# Designing a minibinder for a DUF3757 domain-containing protein

The target is a DUF3757 domain-containing protein from Enterobacteriaceae.

Target sequence: MWWSKTLILGSLAWLFSSSVFAGKVSCPPVLKEGNKTHRMNLVDVFVGPPEERASLLPDTDEKMVWTLKDSQDYAKKHNTSVFLVCQYKGTHKTATVKVPTTAQKCSAWYGDSKEELYASCE

Starting binder: DEEKLKKVAEIILARVKKTDPEDLLDLLYDIYDEVREMGFSMRQLYLINRQLYYFSKMTVKEVVAIVEKMLKKGNYDFVAIPFLQ

Modelled complex:
Amino acid sequence: MWWSKTLILGSLAWLFSSSVFAGKVSCPPVLKEGNKTHRMNLVDVFVGPPEERASLLPDTDEKMVWTLKDSQDYAKKHNTSVFLVCQYKGTHKTATVKVPTTAQKCSAWYGDSKEELYASCE
Amino acid sequence: DEEKLKKVAEIILARVKKTDPEDLLDLLYDIYDEVREMGFSMRQLYLINRQLYYFSKMTVKEVVAIVEKMLKKGNYDFVAIPFLQ
């Protein structure tokens, strides 16, 4: 008998609450290279492939924020994307993240420590 | 804030001249850790850090030549054109 069937359906509803992050991309805050780990210490934002060197400057002196409206318009016109390039202390290895066409802004910020850099676009 | 930027260029030159090429990346990170405490704006720190990253991909001789030129010309804006990876 059969209140337990109702509980199972309730449990399934919780499986998707973490998907709230859909449409947001982030740099991995740490990169592994062999047995070593490297903290992120710099991000660049490019319109088009990073090889084309079309990097953007942050909007202001006080915050690492990039407004993407013009860059996304340009990317759409030229059939390319905005890219978030994540760079790590102690290695030349990078992570390159394609920024969703719906993202309006990229940001970078420090956590509780000056060694904890984070970055995302949304 | 030209005086602080000149000091950064002087720090880079003095230390990079003395370093082995294999240590350059770690040296430039040590320099950035010092620069973070000099009172620059967030945007200026970002530009300095980006320049240091691009220096890390060069030879010691190339970095020295660029920084010596900066000091001779008195141009310390640190808005460098990124090098291809």

Every structure and binding outcome here comes from computation rather than experiment.

## The central pocket and its flanks

Problem 1. What is the predicted binding consequence of Y46W?

Solution. Improvement, and a large one, making this the running best. Like tyrosine, the binder's Trp46 contacts target Leu42, Pro58 and Trp66 and hydrogen-bonds to the Val43 backbone. It also rests against target Leu57 and Asp44. The larger ring probably fills this mostly nonpolar pocket better, outweighing the loss of polar bonds from binder positions 46, 50 and 54 to target Asp44.

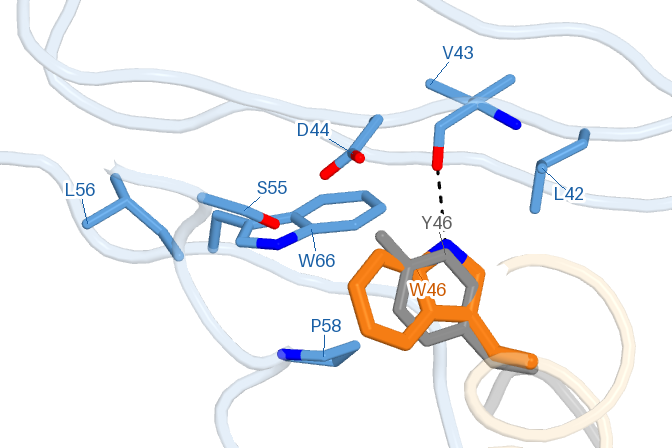
Y46W, with the old side chain gray, the new one orange, and target residues including Leu42, Pro58 and Trp66 blue. In every panel, a dashed line is a polar contact in that particular model; the text follows the consensus of the predictions, so the two can differ.

Problem 2. Would the L25A + F83E variant lose grip on the target?

Solution. Yes, its predicted grip loosens sharply, and no reliable bound arrangement emerges. Binder Leu25 lies against target Gly90, Thr91 and His92, whereas binder Phe83 only grazes target Arg53. Shortening the leucine may remove useful packing, but neither replacement is tested alone. Both are dropped.

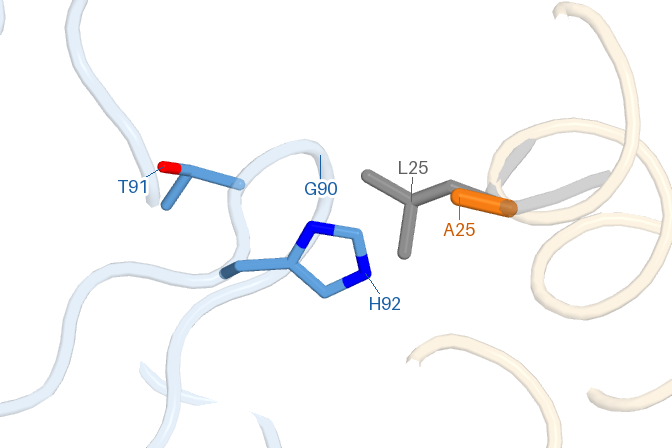
L25A overlaid on the earlier design's pose, beside target Gly90, Thr91 and His92.

Problem 3. Is binding preserved with S41K + Y53W?

Solution. Preserved and improved, according to the prediction, so both carry forward. Binder Lys41 touches target Asp61, as serine did. Binder Trp53 keeps target Leu42 and Gln87 and adds Thr91, His92 and Thr94, while binder Met42 gains contact with target Asp61. Broader packing may explain the gain, though the credit belongs to the pair.

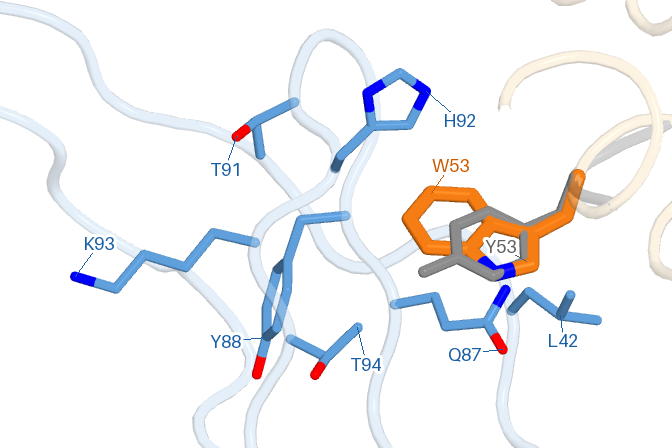
Y53W near target Leu42, Gln87, His92 and Thr94.

Problem 4. Would I regret ordering M42L + W46Q?

Solution. Probably; predicted binding is far worse, with no dependable placement on the target. In the running best, binder Met42 lies along target Asp61 through Met64, and binder Trp46 fills the pocket. A branched leucine and a smaller, polar glutamine may fit these surfaces poorly. Neither is kept.

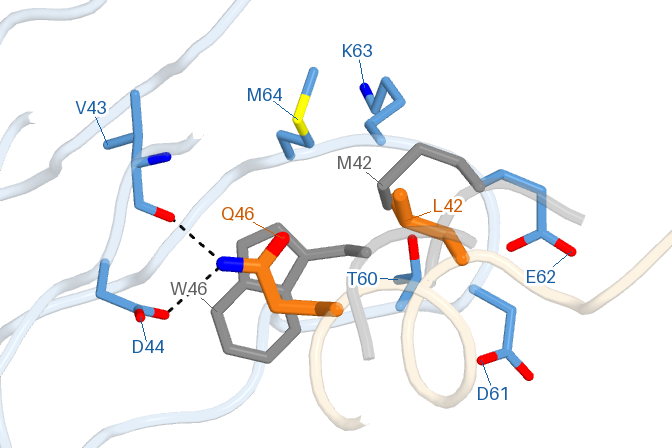
M42L + W46Q near target Val43, Asp44, Asp61 and Met64.

## The charged patches around the pocket

Problem 5. What verdict describes the predicted effect of E37R + N49S on binding?

Solution. Decline, a steep one, so the running best stands. Binder Arg37 loses glutamate's salt bridge to target Lys114, and binder Ser49 still touches target Leu42 but lacks asparagine's hydrogen bond to the Asn41 backbone. Binder Arg36 also lets go of target Lys114. The reversed charge and the shorter reach could both contribute.

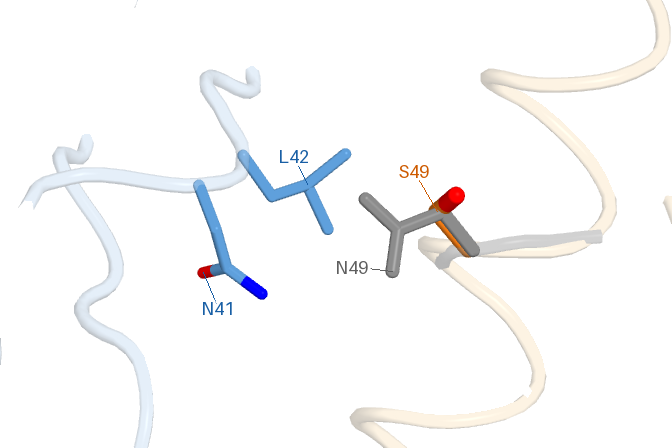
N49S beside target Asn41 and Leu42.

Problem 6. If Y29E + R50K were made, would its grip weaken?

Solution. No, its grip is expected to tighten, and the pair joins the running best. Binder Glu29 stays against target Lys89 and hydrogen-bonds to the backbone of Gly90 instead of Tyr88. Binder Lys50 keeps arginine's contacts with target Leu42 and Ser55 and restores the salt bridge to Asp44. That charge pairing plausibly helps, but the two effects are not separated.

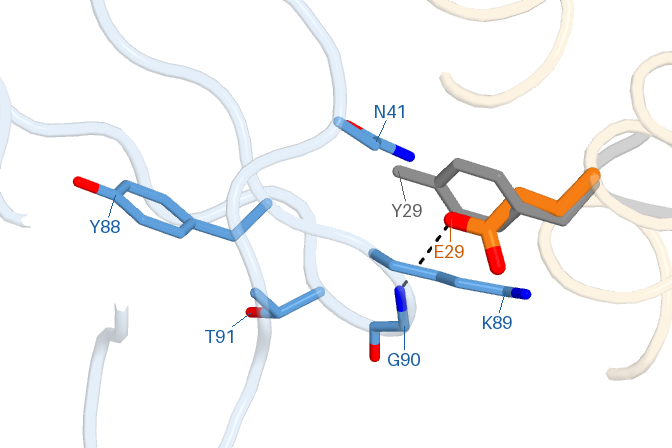
Y29E near target Tyr88, Lys89 and Gly90.

Problem 7. Does W46M preserve binding?

Solution. No, predicted binding is greatly reduced, and tryptophan stays. Binder Met46 touches target Pro58, Met64 and Trp66 but gives up Asp44, Leu57 and the hydrogen bond to the Val43 backbone. Methionine lacks both a ring and a side-chain hydrogen-bond donor, suggesting that the pocket favors that combination.

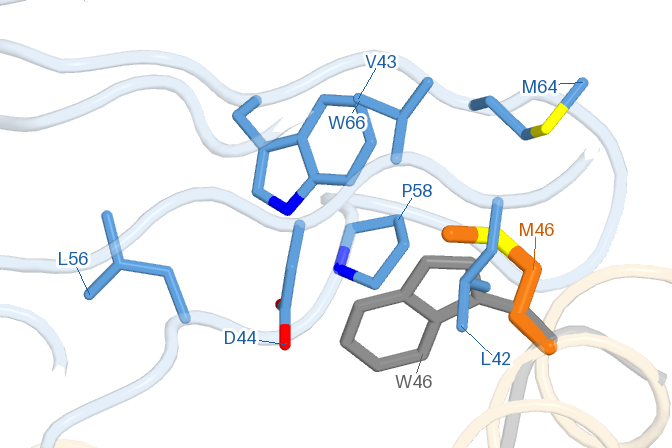
W46M among target Val43, Pro58, Met64 and Trp66.

Problem 8. Is L47T + K50Y an order I'd regret, binding-wise?

Solution. Probably; computed binding falls steeply, without a trustworthy bound structure, and the pair is discarded. Threonine offers less nonpolar surface where binder Leu47 meets target Leu57, and tyrosine cannot reproduce the salt bridge from binder Lys50 to target Asp44. Either change could be responsible.

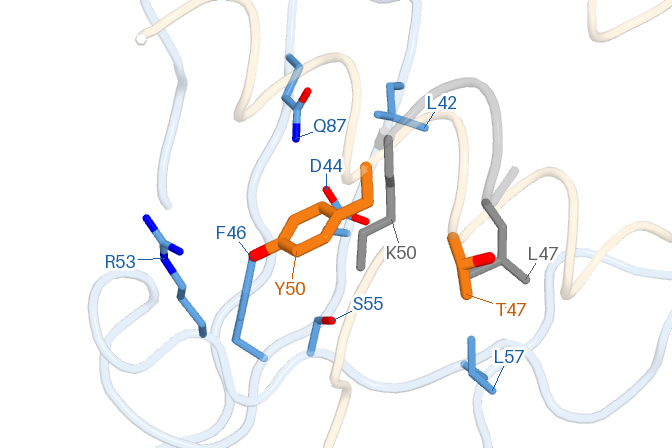
L47T + K50Y near target Leu42, Asp44, Ser55 and Leu57.

## The binder's tail and the target's loops

Problem 9. Sum up the predicted binding effect of I81W.

Solution. None, or nearly none, and the running best is unchanged. Binder Ile81 only brushes target Arg53, and the tryptophan finds no lasting contact. Extra bulk seems to add little at this peripheral position.

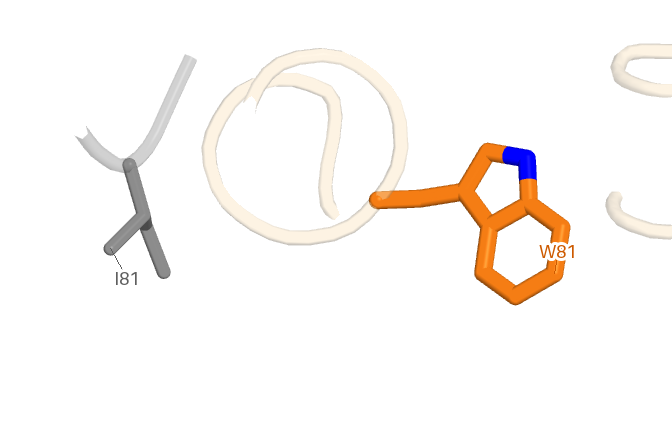
I81W with the old binder overlaid on the new pose and no target residue near enough to draw.

Problem 10. Would E29Q + P82Y loosen the binder's hold?

Solution. No, the modelled hold stays about the same, and neither replacement is adopted. Binder Gln29 keeps target Lys89 and Gly90 and adds a hydrogen bond to the Tyr88 backbone. Binder Tyr82 skims target Phe46, Arg53 and Ser55, where proline rested on Ser55. Binder Arg43 gains target Leu57 but loses its backbone bond to Asp61. A negative charge at binder position 29 appears dispensable.

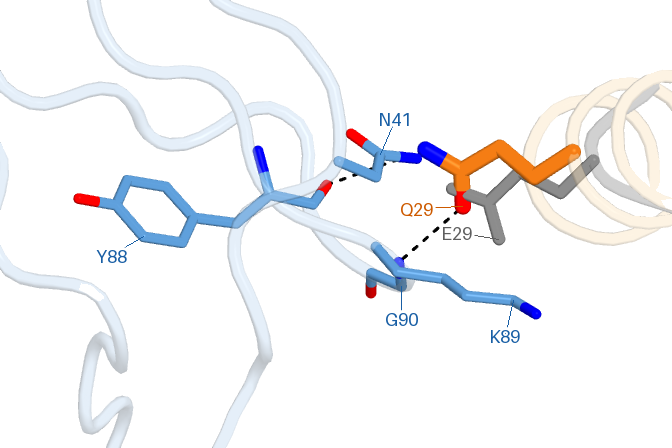
E29Q beside target Tyr88, Lys89 and Gly90.

Problem 11. Is binding maintained in the R43Y + L47F variant?

Solution. No, it is predicted to drop sharply, so both are set aside. Binder Tyr43 keeps the backbone bond to target Asp61 but loses arginine's salt bridge there, along with hydrogen bonds to the target's Pro58 and Asp59 backbones. Binder Phe47 touches target Leu57, as leucine did, while binder Lys41, Met42 and Trp46 lose contacts. This acidic target loop probably suits arginine better than a ring, though Phe47 may share the blame.

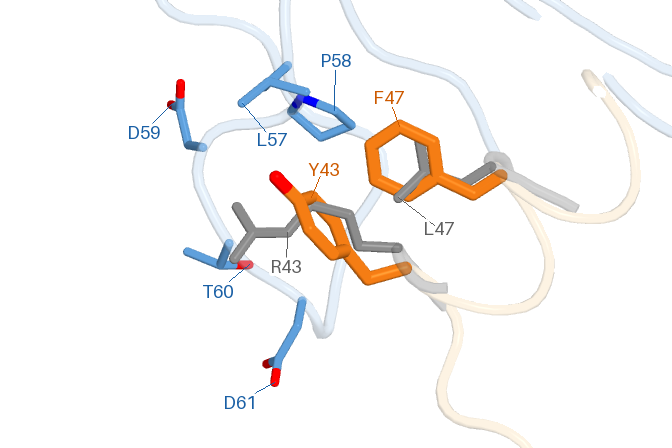
R43Y + L47F along target Leu57 through Asp61.

Problem 12. Would ordering E29D be cause for regret?

Solution. Not really; predicted binding is essentially unchanged, and glutamate stays. Binder Asp29 makes the same contact with target Lys89 and the same hydrogen bond to the Gly90 backbone, so a slightly shorter side chain seems sufficient.

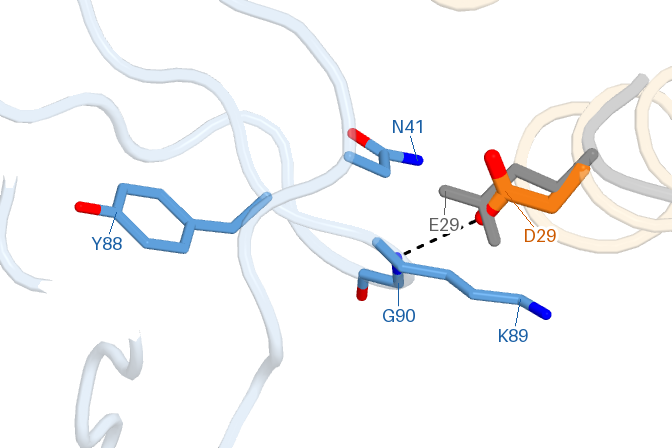
E29D near target Asn41, Lys89 and Gly90.

Problem 13. What is E29R + R36P predicted to do to binding?

Solution. Decline, severely, with no convincing complex, so neither carries forward. Binder Arg29 would bring positive charge near target Lys89. Proline removes the binder Arg36 side chain that engages target Lys114 and Glu115, and may distort its helix. This step cannot distinguish these explanations.

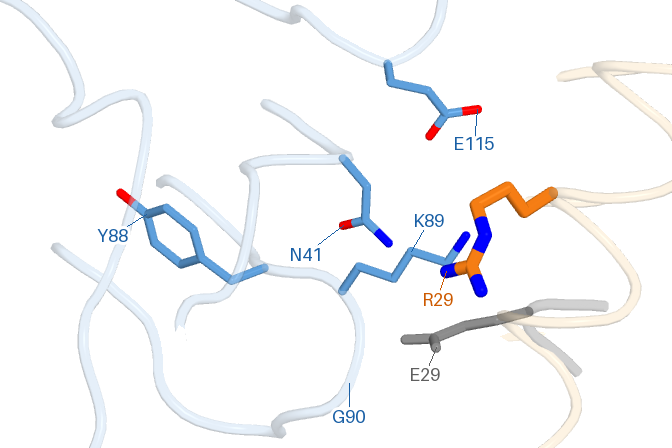
E29R overlaid on the earlier design's pose, near target Lys89, Gly90 and Glu115.

Problem 14. Would a binder carrying E29R + K50A lose grip?

Solution. Yes, its computed grip is far weaker, again without a reliable placement, and the running best stands. Alanine removes the links from binder Lys50 to target Leu42, Asp44 and Ser55. Repulsion between binder Arg29 and target Lys89 would fit both this step and the previous one, but E29R is never tested alone.

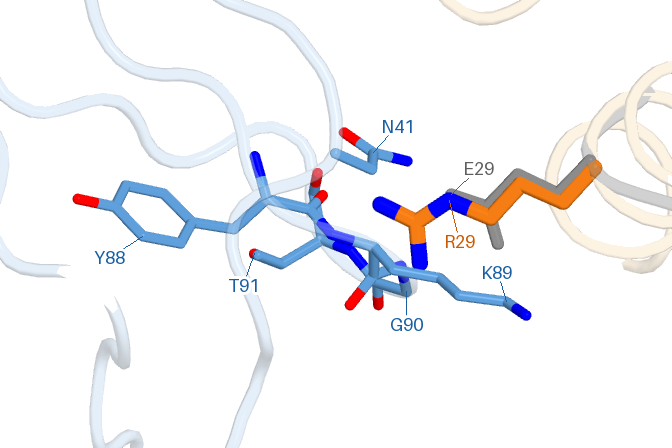
E29R superimposed on the earlier design's pose, beside target Lys89, Gly90 and Thr91.

Problem 15. Is binding preserved with S56Y?

Solution. No, modelled binding is much reduced, and serine stays. Binder Ser56 hydrogen-bonds to target His92. Tyrosine instead leans on that histidine and bonds to the target's Thr91 backbone. Binder Leu25 and Lys57 both lose target His92, and Leu25 also loses target Thr91, suggesting that the bulky ring pushes its neighbors off this loop.

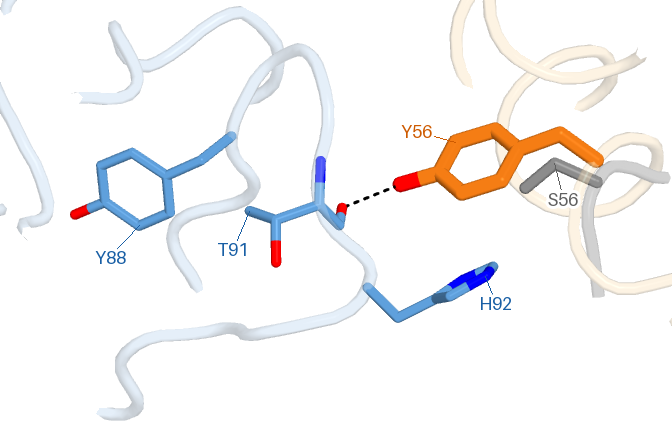
S56Y beside target Tyr88, Thr91 and His92.

Problem 16. Would I regret choosing R43F + L47Y?

Solution. Probably; predicted binding gets worse, and the pair is not kept. Binder Phe43 lies against target Leu57, Pro58 and Asp61 and retains its backbone bond, but lacks arginine's salt bridge and side-chain hydrogen bonds. Binder Tyr47 still meets target Leu57, while binder Trp46 loses target Asp44. Aromatic packing again seems a poor substitute for the polar bonds, although neither replacement is isolated.

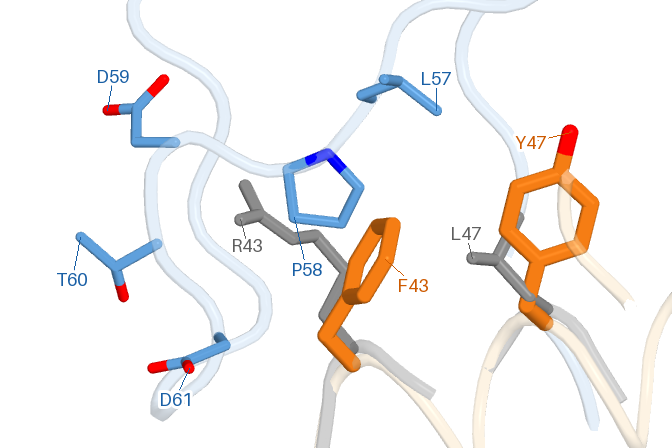
R43F + L47Y along target Leu57 through Asp61.

## The whole interface

The overall best design carries Y29E + S41K + Y46W + R50K + Y53W. It is predicted to bind far better than the start, with a confidently modelled interface.

Final binder: DEEKLKKVAEIILARVKKTDPEDLLDLLEDIYDEVREMGFKMRQLWLINKQLWYFSKMTVKEVVAIVEKMLKKGNYDFVAIPFLQ

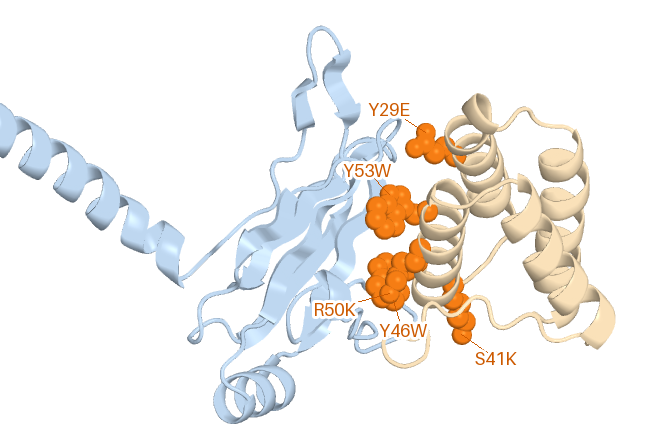
The final complex, with the target pale blue, the binder pale orange and side chains that differ from the start as orange spheres.

The predictions most clearly favor tryptophan at binder position 46, a large ring that fills the pocket and donates a hydrogen bond. Around it, they favor positive side chains facing target acids: binder Arg43 at target Asp61, and binder Lys50 at target Asp44. Binder Trp53 and Lys41 are supported as a pair, with the tryptophan finally resting on target Gln87 and Thr94. Binder position 29 accepts glutamate, aspartate and apparently glutamine, and position 56 prefers small, polar serine to tyrosine.

Paired replacements suggest keeping the binder's nonpolar Leu25, Met42 and Leu47, its hydrogen-bonding Asn49, and its charged Arg36 and Glu37. The predictions disfavor methionine at binder position 46 and tyrosine at 56. Less certainly, they also argue against aromatic rings at 43 and 47 together, proline at 36, and arginine at 29 or 37, where the binder faces target lysines.